The target is a BlaI/MecI/CopY family transcriptional regulator from Lapidilactobacillus.

Target sequence: MKKYSFTKRELQVLQILWGSENALSAKEIAGAEPGLSQNTVLTVLKKLLASKFVETSGVTYSGTVLARQFTAVLPKEEYLESLVSRQEMMKVVSNFIGDSSDNELDALEAYIKEKRQDNK

Starting minibinder sequence: NNLSSSEALMLVIARAEELRNDMVDDFYDKHGKEAQGMSVEELDKIEEEKELDALEIALAEYRAAN

All structures and binding outcomes described here are computed, not measured.

What does E47D, in the binder's second helix, do in the first round?

Result: Predicted binding is essentially unchanged, and the starting design stays. The shorter aspartate keeps the salt bridge to target K47 and no longer sits near the like-charged target E10. Binder Y28 also gains contacts with target T40 and V44, but none of this brings a clear benefit.

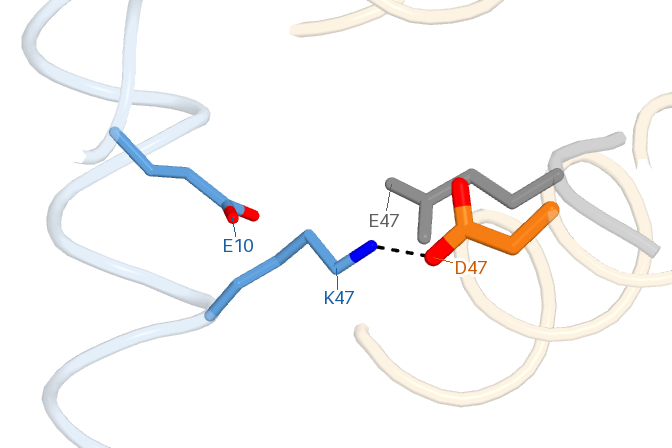
E47D is shown with target E10 and K47, the old side chain in gray, the new one in orange and target residues in blue. Throughout, dashed lines are the polar contacts of just the one model drawn; a bond that most other predictions lack is treated as absent in the text.

What happens with L43K, also in the second helix?

Result: Predicted binding is reduced, so the mutation is dropped. The leucine rests against target T43 and K47, whereas the lysine variant cannot be placed reliably. A positive charge probably suits this spot beside a target lysine less well than a hydrophobic side chain.

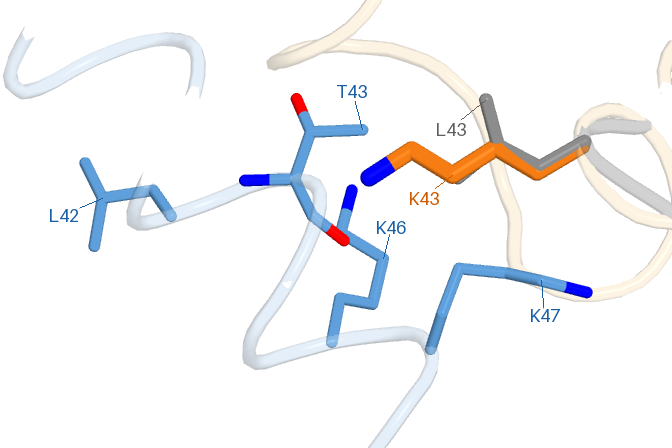
L43K is laid onto the earlier design's pose, beside target L42, T43, K46 and K47.

How does V24F, in the first helix, fare?

Result: The variant is a poorer predicted binder and is set aside. Valine sits against target T7, and with phenylalanine the binding arrangement becomes uncertain. The ring may be too large for the space.

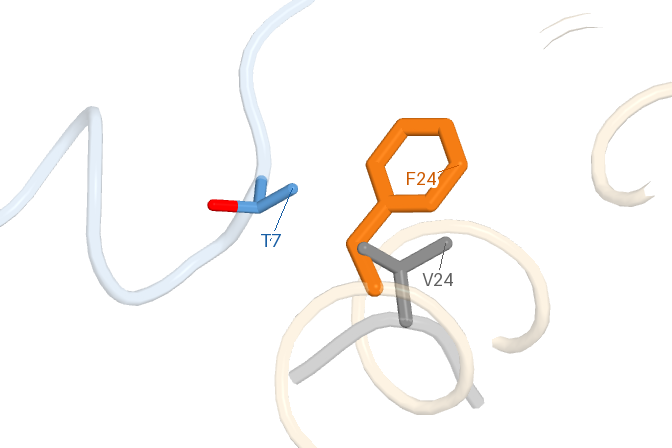
V24F is shown next to target T7.

What comes of E17D/N21R/E47D, which spans both helices?

Result: Predicted binding is greatly improved, making this the best design so far. Binder D17 keeps the hydrogen bond to target S5 but gives up the glutamate's salt bridges to target K2 and R86. Binder R21 lies against target F6 and T7, where asparagine reached only T7, and binder D47 still pairs with target K47.

Elsewhere, binder R20 gains hydrogen bonds to target S5 and binder Y28 bonds to target E10, while binder D44 loses its salt bridge to target K47. A closer fit along target S5 to T7 may explain the gain. E47D alone made little difference, and no single mutation can be credited.

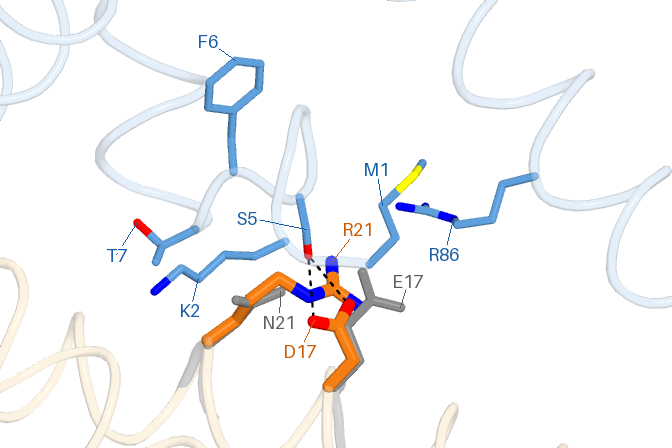
E17D and N21R are shown with target K2, S5, F6, T7 and R86.

What is the effect of L9V, early in the first helix?

Result: The modelled interface improves, and L9V joins the best design so far. Leucine touched target L105 and L108, while valine touches target I97, E104 and L105. Binder L55 also loses contact with target L108. The smaller side chain may settle more comfortably into this largely hydrophobic patch.

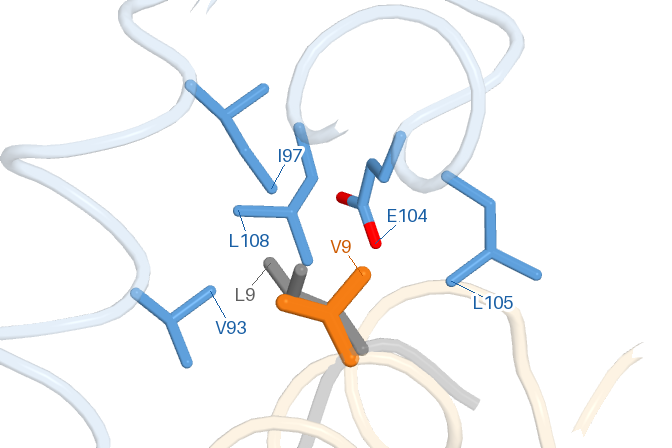
L9V is shown among target V93, I97, E104, L105 and L108.

How does the design respond to D17Q in the first helix?

Result: Predicted binding is much weaker, so aspartate stays. Its hydrogen bond to target S5 is lost, and glutamine only grazes target K3 and S5. Both acidic residues tried here make that bond, which suggests that a carboxylate suits the site.

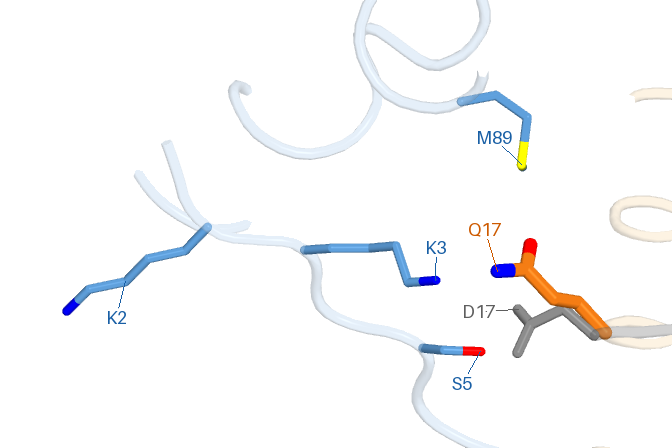
D17Q is shown with target K2, K3, S5 and M89.

What about D25N/E51Y/L55M, with one mutation in the first helix and two in the second?

Result: This round brings a large predicted loss, and nothing is kept. Binder D25 had hydrogen-bonded to target T7 and the backbone of target K8 and R9. Binder E51 had paired with target K2, and binder L55 had touched target I112. The variant yields no dependable structure. Removing two negative charges near basic target residues may hurt, but the mutations' effects cannot be separated.

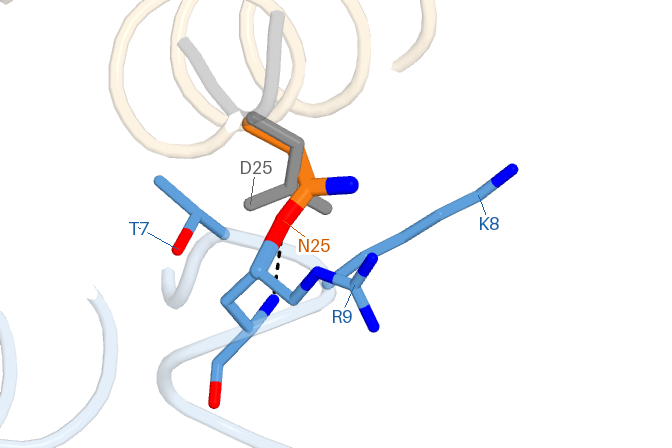
D25N is shown beside target T7, K8 and R9.

What does Y28H do, late in the first helix?

Result: The modelled interface deteriorates sharply, and tyrosine is retained. It nestles among target R9, T40, T43 and V44 and hydrogen-bonds to target E10 and K47. The histidine variant's position is uncertain, but its smaller ring probably cannot both fill that space and reach those polar partners.

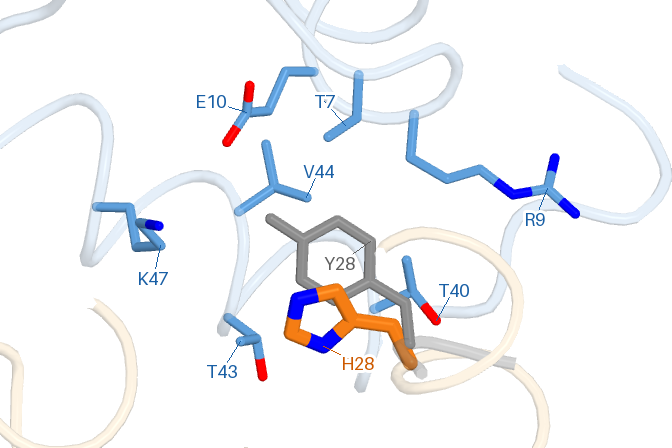
Y28H is shown with target R9, E10, T40, T43, V44 and K47.

How does L43H, in the second helix, turn out?

Result: It makes a far poorer predicted binder and is discarded. Leucine's contacts with target T43 and K47 give way to a complex that cannot be modelled with confidence. Since lysine also lost ground here, the position seems to prefer a nonpolar side chain.

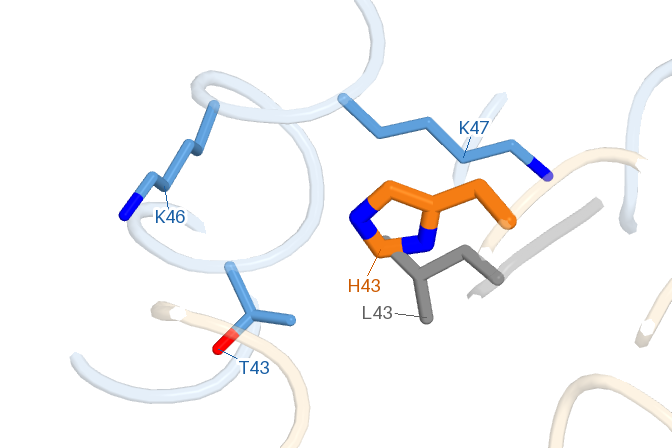
L43H is shown near target T43, K46 and K47.

What follows from M10V/V12I/D25Q, all in the first helix?

Result: Predicted binding is greatly reduced, and the set is dropped. Beforehand, binder M10 lay against target M90 and V93, binder V12 brushed target L105 and L108, and binder D25 hydrogen-bonded to target T7, K8 and R9. No trustworthy placement emerges for the variant. Both sets that replace D25 fare badly, hinting that it matters, though neither isolates it.

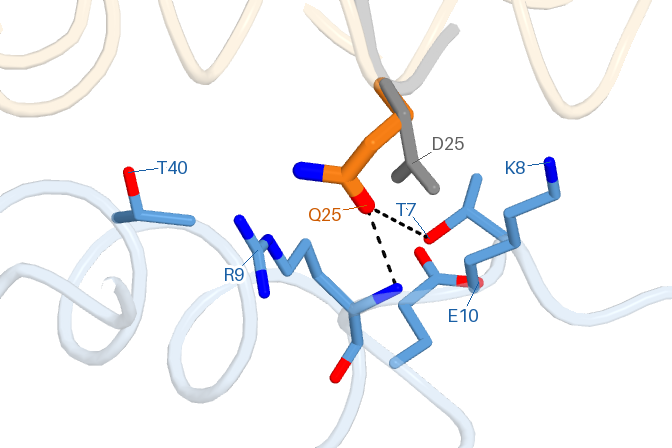
D25Q is shown with target T7, K8, R9, E10 and T40.

What is the outcome of R21F in the first helix?

Result: There is a large predicted loss, so arginine remains. It lies along target F6 and T7, while the phenylalanine variant has no clear binding position. A rigid ring may be unable to follow the surface as the flexible arginine does, even with an aromatic neighbour on offer.

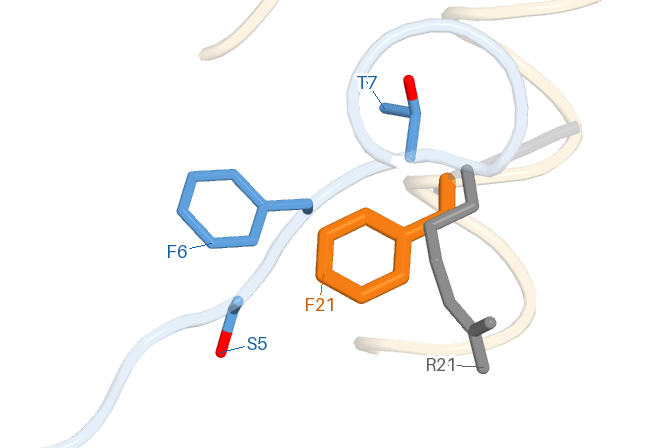
R21F is shown alongside target S5, F6 and T7.

What does D47T change in the second helix?

Result: Predicted binding is weaker, and the mutation is not kept. The salt bridge to target K47 becomes a hydrogen bond. Among other rearrangements, binder Y28 loses its hydrogen bond to that lysine and binder D44 regains a salt bridge to it. Glutamate and aspartate performed alike at binder position 47, so charge probably matters more than length.

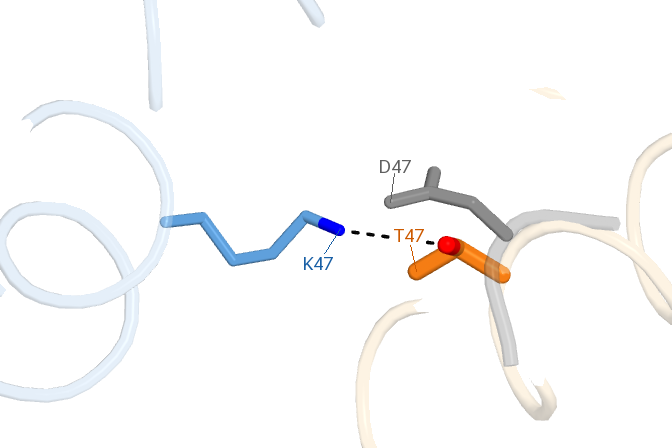
D47T is shown with target K47.

How does R21F/V24A/L59W, spread over both helices, compare?

Result: It is a much poorer predicted binder than the best design so far, which stands. Binder R21 had touched target F6 and T7, binder V24 target T7, and binder L59 target L105 and E109. The new contacts cannot be assigned reliably. R21F alone caused a large loss, so this round says little about the other two mutations.

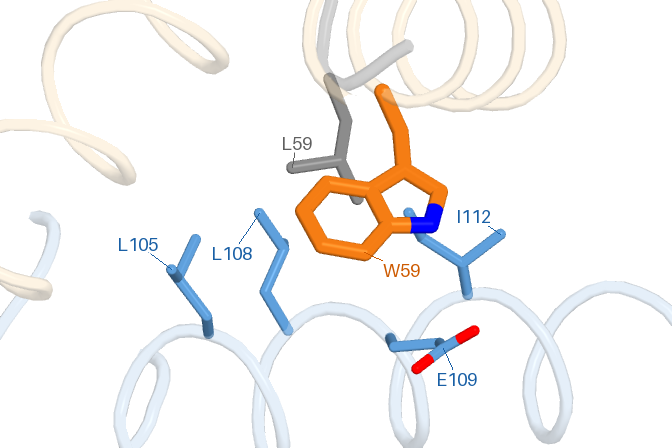
L59W is shown with target L105, L108, E109 and I112.

What happens with Q36P, in the loop between the binder's helices?

Result: Predicted binding is stronger, and this becomes the best design so far. Proline keeps the contact with target N39 and the backbone hydrogen bond to target K46, but loses glutamine's contacts with target L42 and T43. The backbone of binder G32 now bonds to target N39, while binder R20 and Y28 gain packing against target K2 and E10, respectively. Proline restricts the backbone and may hold the loop in a useful shape.

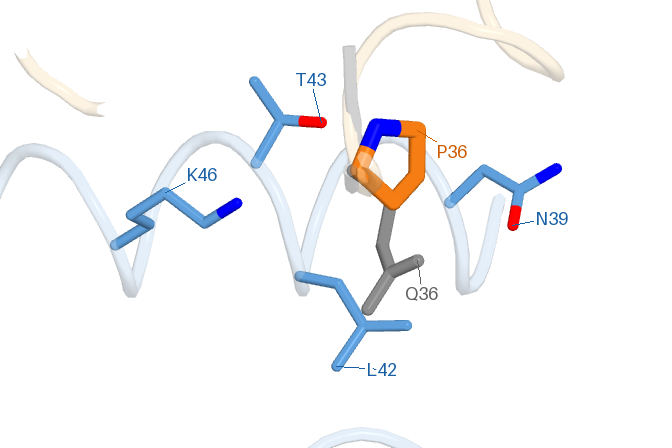
Q36P is shown with target N39, L42, T43 and K46.

Where does R20Y, in the first helix, lead?

Result: Predicted binding is sharply reduced, and arginine is kept. It rests on target K2 and hydrogen-bonds to both the side chain and backbone of target S5. The tyrosine variant cannot be confidently positioned, perhaps because one hydroxyl on a stiff ring cannot replace arginine's several hydrogen-bond donors.

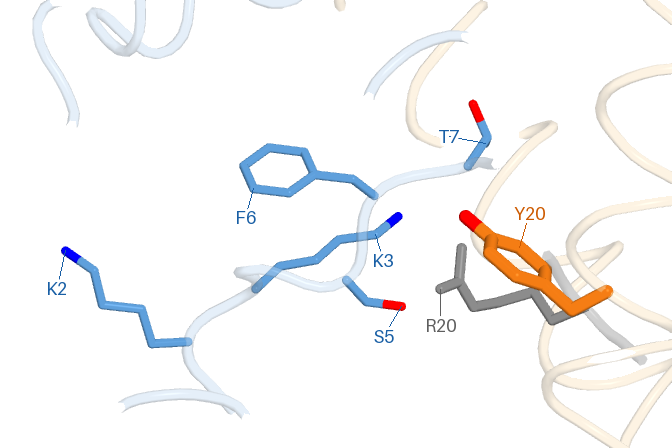
R20Y is shown with target K2, K3, S5, F6 and T7.

What does D17S/A35L/M38Y do to the first helix and loop?

Result: The modelled interface deteriorates greatly, so none of the three is carried forward. Binder D17 had bonded to target S5, binder A35 had sat against target T43, and the backbone of binder M38 had bonded to target K46. The variant's structure is too uncertain to read. The lost carboxylate or a crowded loop could be responsible.

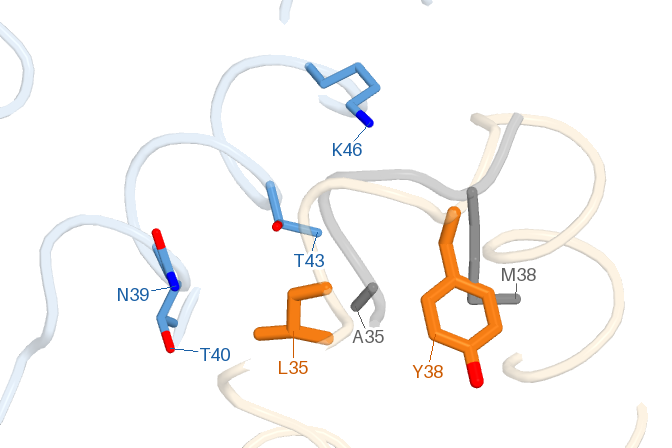
A35L and M38Y are shown with target N39, T40, T43 and K46.

What is the effect of E48Q in the second helix?

Result: Predicted binding is far weaker, and glutamate stays. Its salt bridge to target K115 is replaced by a hydrogen bond and packing with target N119. The binder shifts, and its S5, M10 and R20 lose packing against target S101, V93 and K2, respectively.

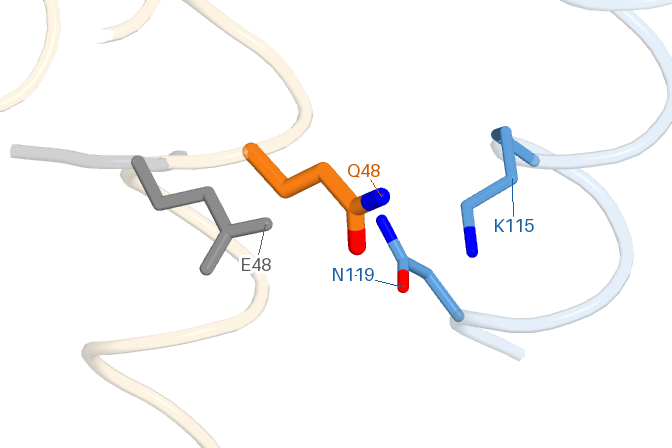
E48Q is shown with target K115 and N119.

And how does E48N fare at the same position?

Result: Predicted binding is about unchanged, so the best design so far stands. Asparagine also gives up the salt bridge to target K115, but hydrogen-bonds to target K2 and N119. Binder I13 gains contact with target M90 and binder D44 with the backbone of target M1, while binder M10 loses target V93. The missing charge alone therefore cannot explain the E48Q result, which may owe more to the binder's shift.

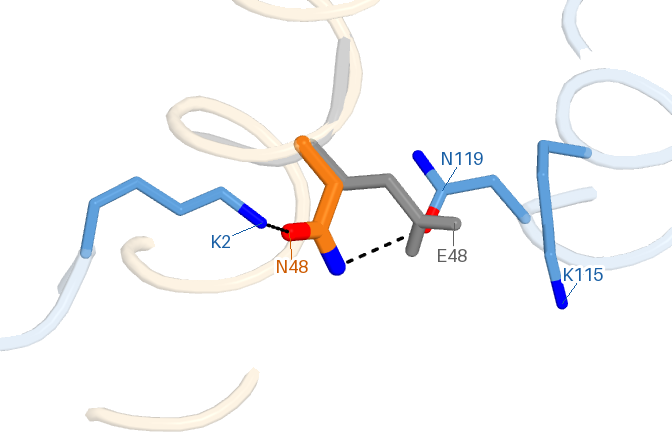
E48N is shown with target K2, K115 and N119.

Which design is best overall?

It carries L9V/E17D/N21R/Q36P/E47D. Its predicted binding is much stronger than the starting design's, and its interface is modelled with confidence.

Final sequence: NNLSSSEAVMLVIARADELRRDMVDDFYDKHGKEAPGMSVEELDKIDEEKELDALEIALAEYRAAN

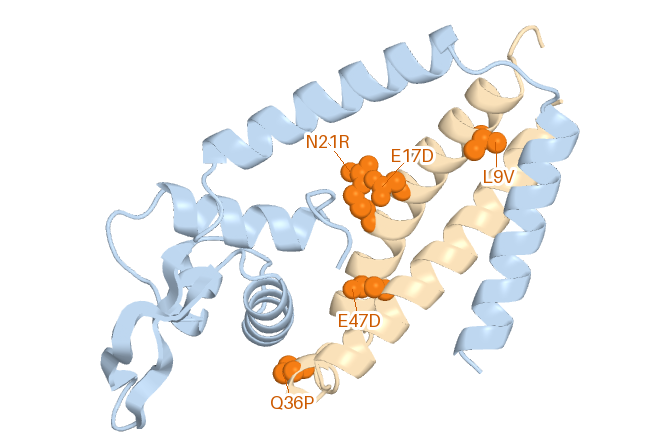
The whole final complex is shown with the target in pale blue, the binder in pale orange and the side chains that differ from the start as orange spheres.

What does this target want from a binder?

The predictions favor a first helix closely matched to target S5 through E10. On the binder, that means an acid at 17, arginines at 20 and 21, a compact side chain such as valine at 24, probably aspartate at 25, and tyrosine at 28 to link target E10 with the target helix bearing T40 to K47. Along that helix, they favor binder proline at 36, leucine at 43 and an acid at 47.

Toward the target's C-terminal end, valine is preferred to leucine at binder position 9. Binder L52, L55, L59 and Y62 cover target L105 and I112, flanked by salt bridges from binder D53, E56 and R63, though none of these is tested alone. Binder position 48 accepts glutamate or asparagine.

The predictions argue against aromatic rings at binder positions 20, 21 and 24, histidine at 28, lysine or histidine at 43, threonine at 47, and glutamine at 17 or 48.